The target is the bacterial medium/long-chain acyl-CoA thioesterase YigI.

Target sequence: MATRAKRELAAVPAVRFFGMVPGARSEIRAEMRMPVKEAYVQEEGLVHGGIISALADTAAVYLLLPTLRAGERLVSIEFKVNFLNPARVGDGDLAALATMVKRGKTVGVVEVAVQQGDRLIAKGLFTYLVSPGG

Starting binder: GFTFEELADLLAKLKGVTLSEEDREEFLEEMEGYDRFYKSPAIEYPSEEAKRAAYLRDMAFYLRELLPDFTDEEYKILVDFLAQ

The two are predicted to dock like this:
Amino acid sequence: MATRAKRELAAVPAVRFFGMVPGARSEIRAEMRMPVKEAYVQEEGLVHGGIISALADTAAVYLLLPTLRAGERLVSIEFKVNFLNPARVGDGDLAALATMVKRGKTVGVVEVAVQQGDRLIAKGLFTYLVSPGG
Amino acid sequence: GFTFEELADLLAKLKGVTLSEEDREEFLEEMEGYDRFYKSPAIEYPSEEAKRAAYLRDMAFYLRELLPDFTDEEYKILVDFLAQ
């Protein structure tokens, strides 16, 4: 039985396009996983940093979605990602682990670490506006 | 400790139901995913005690999310079971 947040995220077209799979989560942490496809390669088997960043951004959204009141929406303001080690085709899935830094009334800040096996691939900080919807 | 099979048995007992084979297998798959999440090397803890405390807190939260119809009393039983 999947949670509502898992089902909602799994239905997002971009999440399906990249083959991202929502994993476990807690109140302050969430995991998104992504099998690495050849289509993600920039050069020499290395996964494109923008795609790694998309996975990390999605993990942060997965963490924040259950904190939204009815009608509220998330809008990305900015993120910064440092790429620490290469991610490679054939070295297993990528896993993005989001950790809540702060959930204010109108702003959410999340730190995300991306790993491949035991190797830390990237780390970044992601900031979102929580906007009242209509 | 405990196994996830034992946890599934406790859940069925608390609700007075028998889990279908499909529901039981889905639950076990979720718990295995949680175990991978918890064991991730990308997360560092200041001590083994802090790590265990985080594990128990996060597992309890995850179970509440998976099983939103549990009462506070049933939830306490789960938390005590997890802490063994």
């Amino acid at each position: 039985m999947a949670t509502r947040a898992k089902r909602e995220l799994a239905a997002v077209p971009a999440v399906r396009f990249f083959g991202m799979v929502p994993g476990a989560r807690s109140e302050i942490r969430a995991e998104m996983r992504m099998p690495v496809k050849e289509a993600y390669v920039q050069e020499e088997g290395l996964v494109h940093g923008g795609i790694i960043s998309a996975l990390a951004d999605t993990a942060a959204v997965y963490l924040l979605l259950p904190t939204l009141r009815a009608g509220e929406r998330l809008v990305s303001i900015e993120f910064k990602v440092n790429f620490l080690n290469p991610a490679r085709v054939g070295d297993g899935d990528l896993a993005a682990l989001a950790t809540m830094v702060k959930r204010g009334k109108t702003v959410g800040v999340v730190e995300v670490a991306v790993q491949q096996g035991d190797r830390l691939i990237a780390k970044g900080l992601f900031t979102y506006l929580v906007s009242p919807g209509g | 400790g405990f196994t996830f099979e034992e946890l599934a048995d406790l859940l069925a007992k608390l609700k007075g139901v028998t889990l279908s084979e499909e529901d039981r297998e889905e639950f076990l798959e979720e718990m295995e995913g949680y175990d991978r999440f918890y064991k991730s090397p990308a997360i560092e803890y200041p001590s083994e005690e802090a790590k265990r405390a985080a594990y128990l807190r996060d597992m309890a939260f995850y179970l509440r999310e998976l099983l939103p119809d549990f009462t506070d009393e049933e939830y306490k039983i789960l938390v005590d079971f997890l802490a063994q």

All structures and outcomes here are computational predictions, not assay results.

## Round 1: binder position 34

With Tyr34Phe in place, predicted binding is stronger than for the starting design, and the variant becomes the incumbent. The ring, on the binder's second helix, still rests on target Ala24 and now also reaches Arg25. Shedding the hydroxyl may suit contact with these residues' nonpolar parts. Elsewhere, binder Glu26 gains a salt bridge to target Lys6, and binder Ala42 shifts from target Gln115 to Leu120.

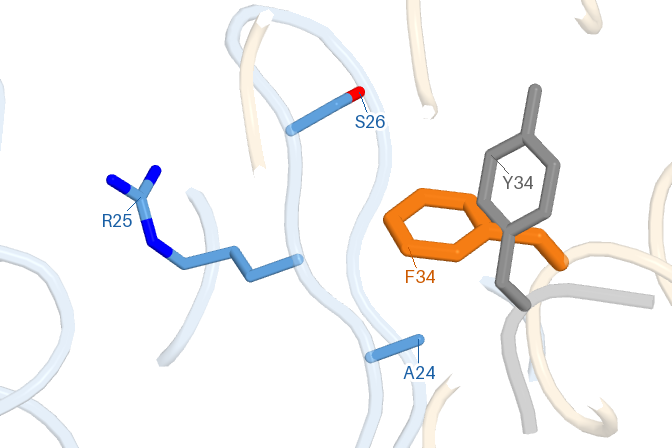
Tyr34Phe beside target Ala24, Arg25 and Ser26, with the old side chain gray, the new one orange and target residues blue. Dashes in these pictures mark polar contacts in a single prediction; only those that persist from model to model count as bonds in the text.

## Round 2: binder positions 30 and 36

Glu30Tyr with Arg36Asp is likely a major setback. In the incumbent, these second-helix residues form salt bridges, Glu30 to target Lys6 and Arg36 to target Glu31. The variant cannot be placed reliably on the target. Neutralizing one charge and reversing the other could each be responsible.

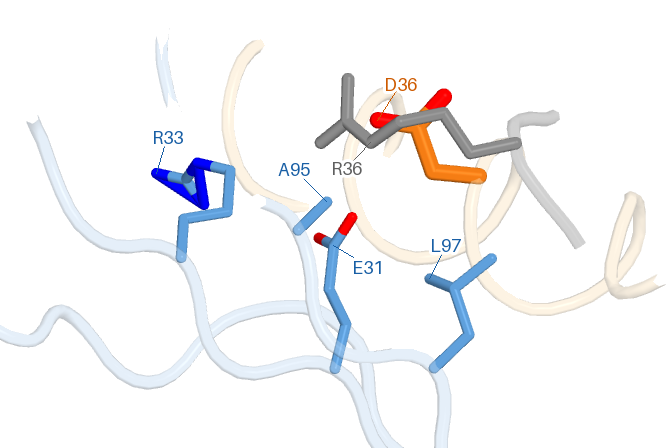
Arg36Asp, overlaid on the incumbent's pose, near target Glu31, Arg33 and Leu97.

## Round 3: binder positions 42 and 58

The computed verdict on Ala42Glu with Asp58Met is sharply reduced binding. Binder Ala42, in a loop, touches target Leu120, while Asp58, on the binder's third helix, hydrogen-bonds to target Ser26 and pairs with target Arg29. No dependable complex emerges. A new charge beside leucine and a lost charge beside arginine are both plausible causes.

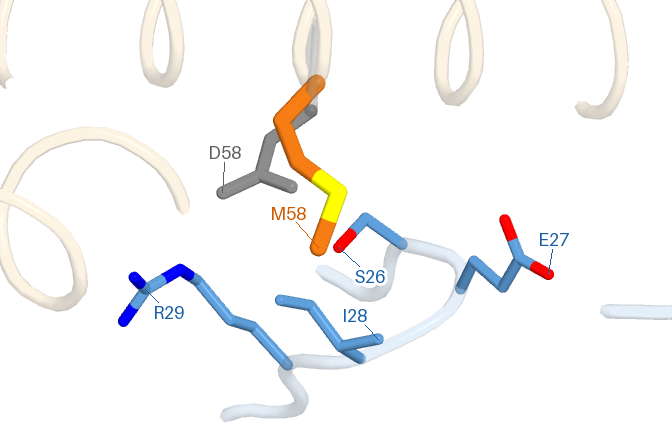
Asp58Met, overlaid on the incumbent's pose, near target Ser26 and Arg29.

## Round 4: binder position 42

With Ala42Leu in place, modelled binding is far weaker than for the incumbent. Alanine lies against target Leu120 and makes a backbone hydrogen bond to target Lys123, whereas the leucine variant's placement is uncertain. Since both glutamate and leucine appear in losing variants, the site may have room only for a small side chain.

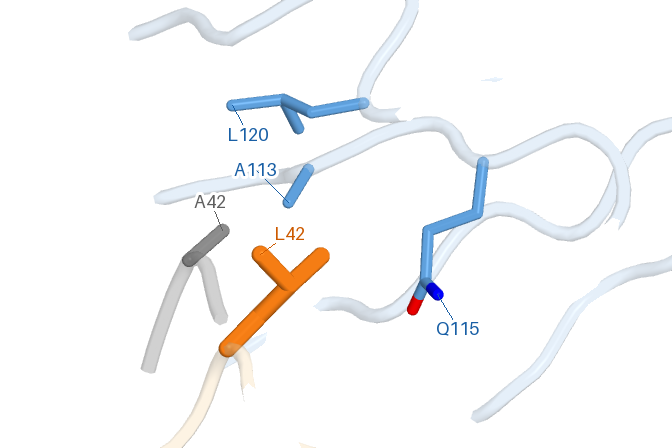
Ala42Leu among target Ala113, Gln115 and Leu120.

## Round 5: binder positions 29 and 61

Glu29Tyr with Phe61Tyr is likely a large improvement, and both carry forward. On the second helix, Tyr29 trades a salt bridge to target Arg33 for packing against target Val21 and Arg33, plus a backbone hydrogen bond to that arginine. On the third, Tyr61 covers target Ser26 and Glu27 as phenylalanine did, and its hydroxyl may suit that polar surface. Neither substitution can be credited alone.

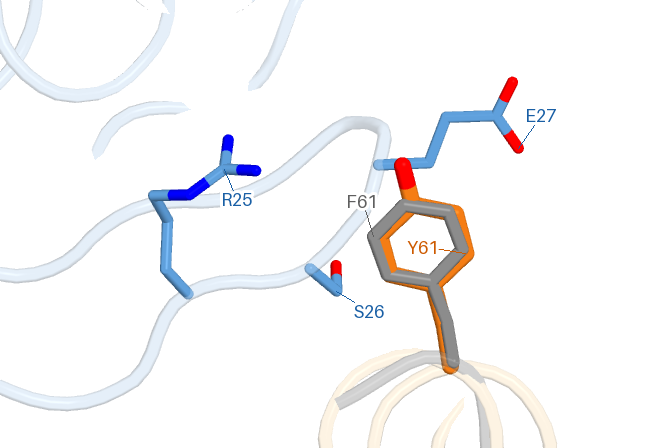
Phe61Tyr beside target Arg25, Ser26 and Glu27.

## Round 6: binder position 30

The predicted verdict on Glu30Arg is reduced binding. Arginine keeps the contact with target Gly23 and adds a hydrogen bond to the target's Tyr62, but forfeits the salt bridge to target Lys6. The new bond apparently does not make up for putting a positive charge in a basic neighborhood.

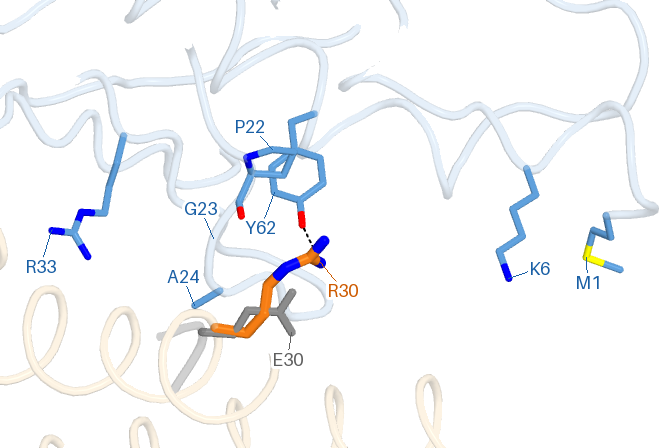
Glu30Arg near target Lys6, Gly23, Arg33 and Tyr62.

## Round 7: binder position 30

With Glu30Tyr alone, binding is expected to be much weaker than for the incumbent. Glutamate pairs with target Lys6 and touches Gly23, while tyrosine leaves no trustworthy bound structure. The ring probably brings too much bulk as well as removing the charge.

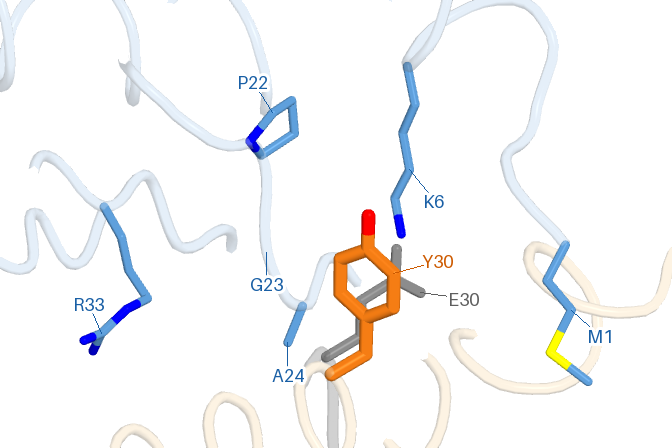
Glu30Tyr near target Lys6, Gly23 and Arg33.

## Round 8: binder positions 36 and 37

Arg36Trp with Phe37Met is likely a severe setback. Binder Arg36 pairs with target Glu31, and its neighbor Phe37 nestles among target Arg29, Ala30, Leu97 and Ala98. The variant's docking is too uncertain to interpret, so the cost of losing the charge cannot be separated from that of losing the phenyl ring.

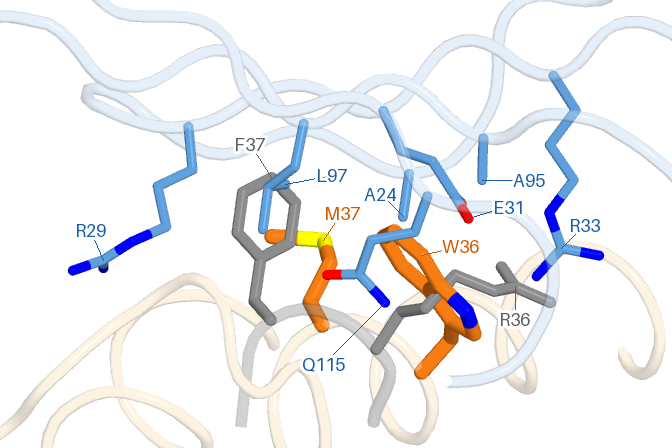
Arg36Trp and Phe37Met near target Arg29, Glu31, Arg33 and Leu97.

## Round 9: binder position 37

The modelled verdict on Phe37Ile is greatly reduced binding. Phenylalanine fills the patch around target Ala30 and Leu97, and isoleucine yields no credible arrangement. Hydrophobicity alone seems insufficient: a shorter, branched side chain probably cannot cover the same surface as a flat ring.

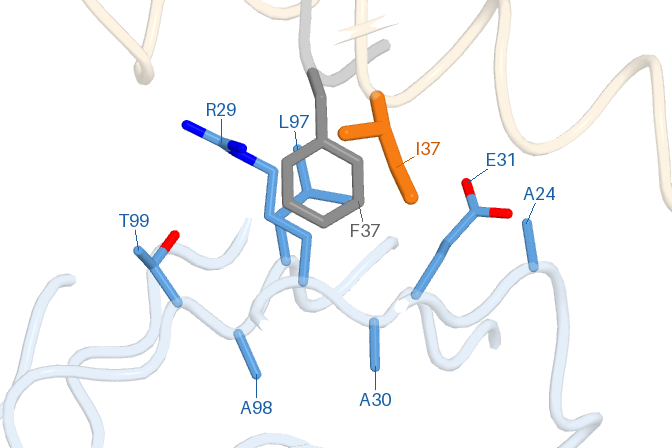
Phe37Ile among target Arg29, Ala30, Leu97 and Ala98.

## Round 10: binder positions 30 and 32

With Glu30Tyr and Glu32Met in place, predicted binding falls far below the incumbent's. These second-helix glutamates pair with target Lys6 and Arg33, respectively, and the variant has no well-defined position. Glu30Tyr is already very damaging alone, so little can be concluded about position 32.

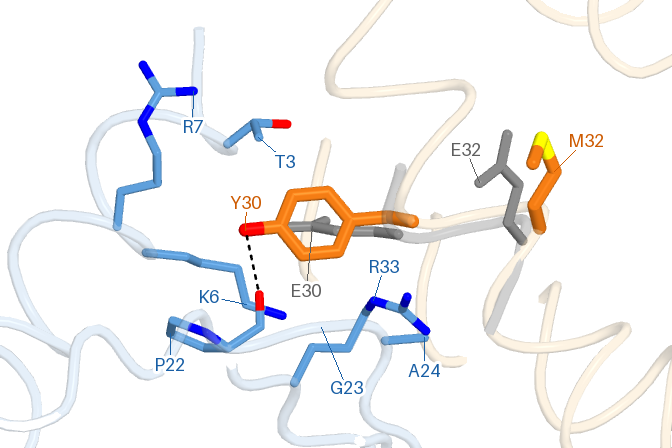
Glu30Tyr and Glu32Met near target Lys6, Gly23 and Arg33.

## Round 11: binder position 58

Asp58Leu is likely a large setback. Leucine resembles aspartate in shape but can neither hydrogen-bond through its side chain to target Ser26 nor pair with target Arg29, and the complex becomes unreliable. This suggests a need for those polar interactions, consistent with the methionine in round 3.

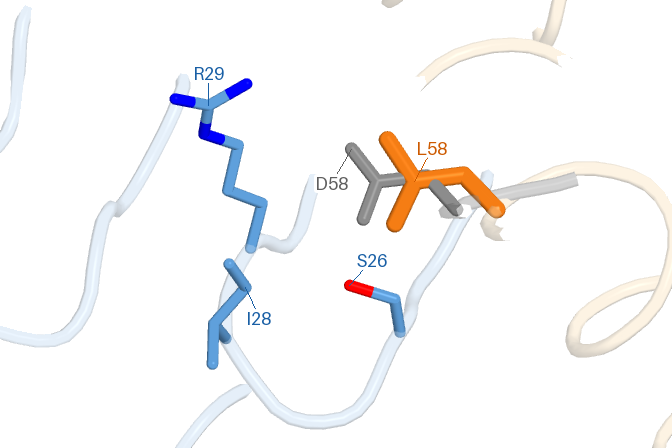
Asp58Leu beside target Ser26, Ile28 and Arg29.

## Round 12: binder positions 26 and 36

The computed verdict on Glu26Asn with Arg36Ala is much reduced binding. The second helix gives up charged partners for target Lys6 and Glu31, along with the long arginine chain that leans on target Leu97. No convincing placement results, and either substitution could be to blame.

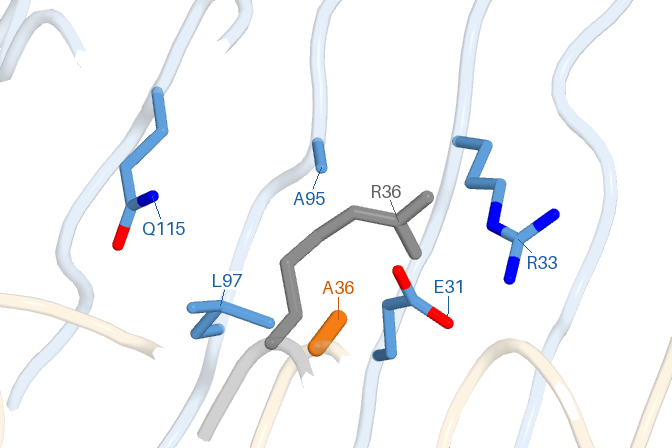
Arg36Ala near target Glu31, Arg33 and Leu97.

## Round 13: binder positions 29 and 30

With Tyr29Glu and Glu30Asp in place, predicted binding is stronger than for the incumbent, and both are kept. The restored Glu29 gives up tyrosine's packing and recovers its salt bridge to target Arg33. Asp30 pairs with both target Lys6 and Arg33 while lying against Gly23 and Ala24, so the shorter acid may sit better between the positive charges. Binder Asp23 and Glu26 also gain hydrogen bonds to the backbone of target Met1. This round alone does not apportion the gain.

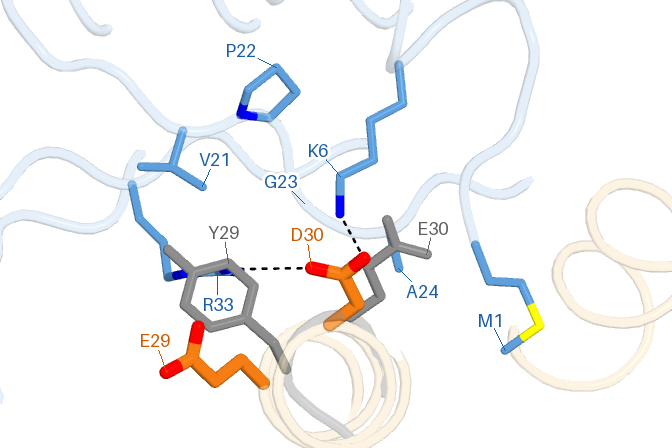
Tyr29Glu and Glu30Asp near target Met1, Lys6, Gly23, Ala24 and Arg33.

## Round 14: binder positions 18 and 30

Thr18Glu with Asp30Glu is likely a substantial setback. Loop position 18 has no consistent target contact in either form. Glu30 holds target Lys6 but loses Arg33 and Ala24, and the new hydrogen bonds to target Met1 disappear. The contacts implicate position 30 without isolating it.

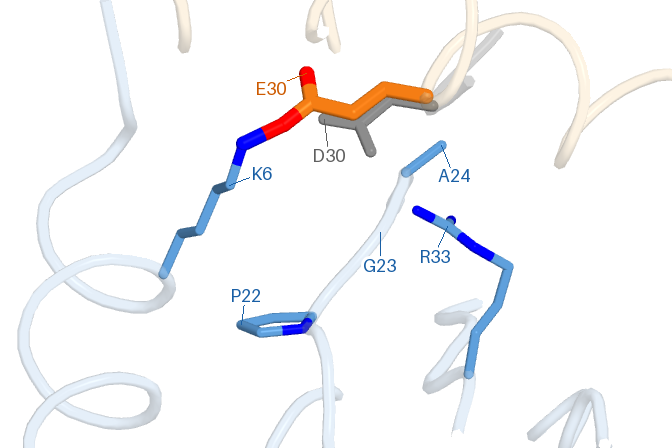
Asp30Glu near target Lys6, Ala24 and Arg33.

## Round 15: binder positions 36 and 66

The predicted verdict on Arg36Lys with Leu66Val is strongly reduced binding. Lysine preserves the salt bridge to target Glu31 and the contact with Leu97, and adds Ala95. On the third helix, Leu66 spans target Met1, Ala2 and Thr3, whereas valine reaches only Met1. Thinner packing at the target's N-terminus may explain the loss, though lysine is not cleared.

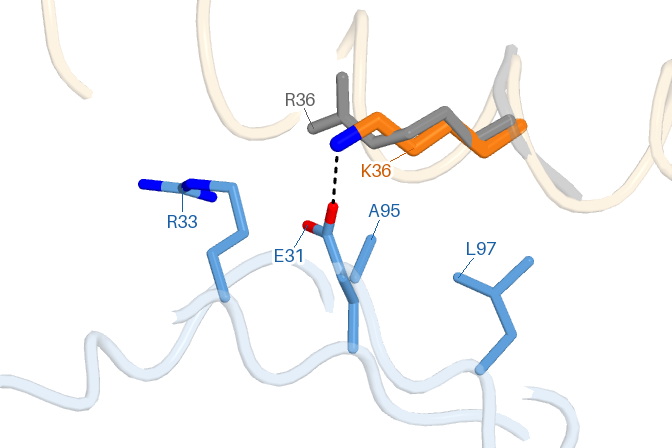
Arg36Lys among target Glu31, Arg33, Ala95 and Leu97.

## Round 16: binder position 30

With only Asp30Glu in place, computed binding is far weaker than for the incumbent. The longer acid again loses target Arg33 and Ala24, and binder Asp23 lets go of target Met1. The charge is unchanged, so the carboxylate's exact placement appears to matter.

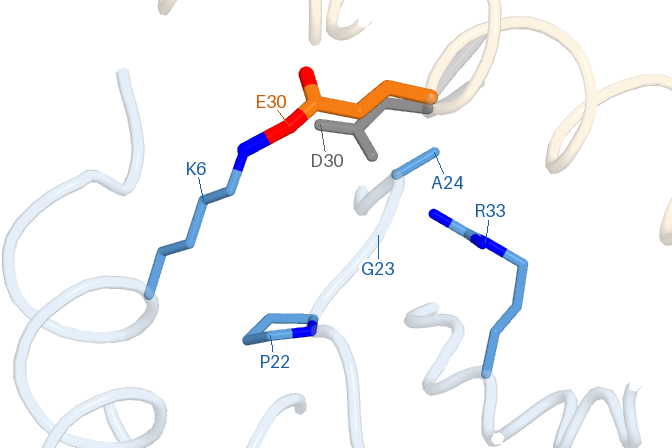
Asp30Glu beside target Lys6, Gly23, Ala24 and Arg33.

## Round 17: binder position 62

Tyr62Met is likely a serious setback. The binder's third-helix tyrosine rests on target Ala24 and Arg25, while methionine makes no lasting contact with the target. Binder Phe34 picks up target Arg25 and Ser26, but this seemingly cannot replace the missing ring.

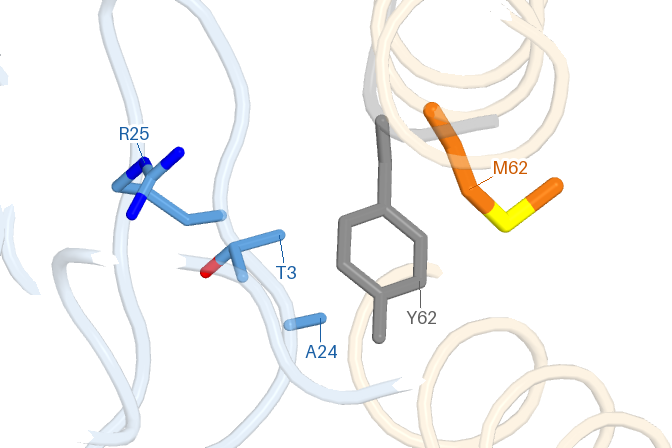
Binder Tyr62Met near target Thr3, Ala24 and Arg25.

## Round 18: binder position 29

The modelled verdict on Glu29Tyr is greatly reduced binding. Tyrosine lies against target Arg33 and hydrogen-bonds to target Asp93, at the cost of the salt bridge to Arg33. The same substitution belongs to the winning pair in round 5, so either Phe61Tyr drives that gain or tyrosine's value depends on which acid occupies position 30.

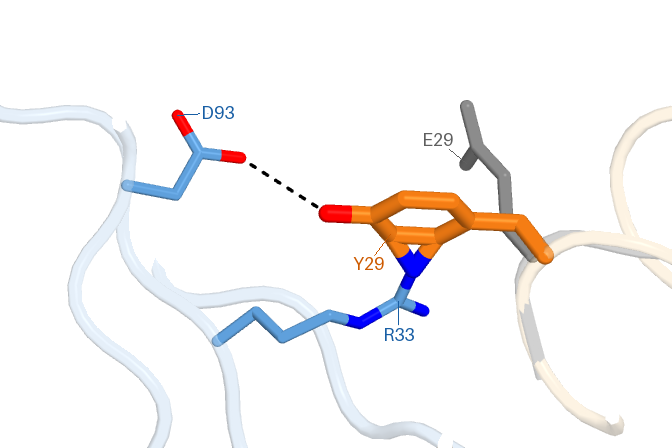
Glu29Tyr beside target Arg33 and Asp93.

## Round 19: binder positions 29 and 46

With Glu29Tyr and Pro46Ser in place, expected binding is weaker than for the incumbent. Tyr29 touches and hydrogen-bonds to target Arg33, but the salt bridges from binder positions 29 and 30 to that arginine are gone. Loop position 46 has no steady hold on the target either way, and the contacts do not explain why this loss is milder than in round 18.

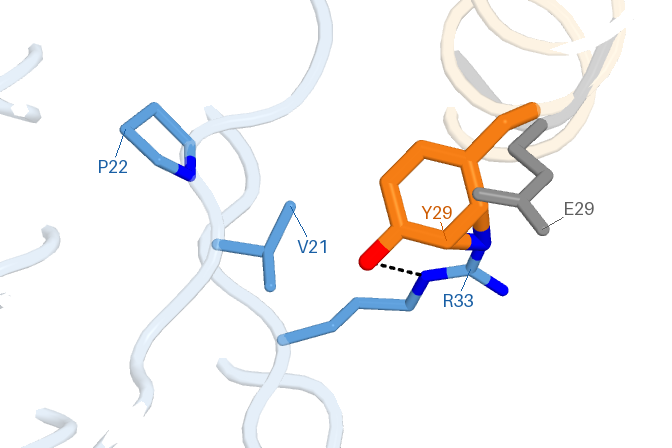
Glu29Tyr near target Val21, Pro22 and Arg33.

## The best design

The round 13 design is best overall, with predicted binding far stronger than at the start and a confidently modelled interface. It carries Glu30Asp, Tyr34Phe and Phe61Tyr, with position 29 back at glutamate.

Final binder: GFTFEELADLLAKLKGVTLSEEDREEFLEDMEGFDRFYKSPAIEYPSEEAKRAAYLRDMAYYLRELLPDFTDEEYKILVDFLAQ

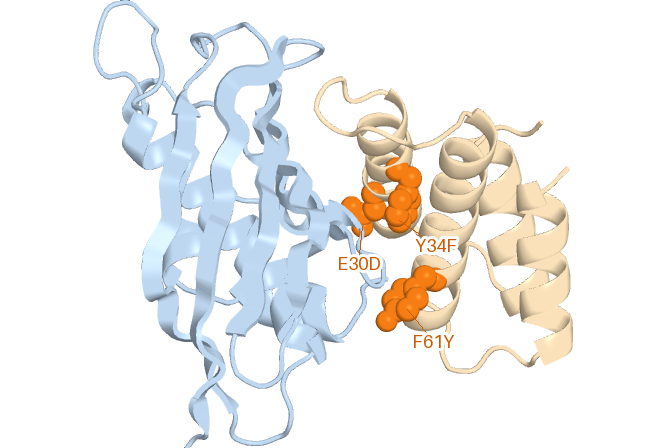
The final complex, with the target pale blue, the binder pale orange and the side chains from Glu30Asp, Tyr34Phe and Phe61Tyr as orange spheres.

## What YigI wants from a binder

The predictions favor acids facing the target's basic residues. Binder position 30 does best as aspartate, bridging target Lys6 and Arg33, with glutamate beside it at 29. Binder Asp58 serves target Ser26 and Arg29.

They also favor aromatic packing: binder Phe37 against the patch around target Leu97, and binder Phe34 and Tyr62 over target Ala24. Binder position 42 does best kept small. Binder Glu26, Arg36, Tyr61 and Leu66 are worth retaining, although their support comes only from paired substitutions.

The changes to avoid, by these predictions, are lengthening, neutralizing or reversing the acid at 30, placing tyrosine at 29 beside Asp30, making 58 hydrophobic, enlarging 42, and replacing the rings at 37 or 62 with nonaromatic side chains.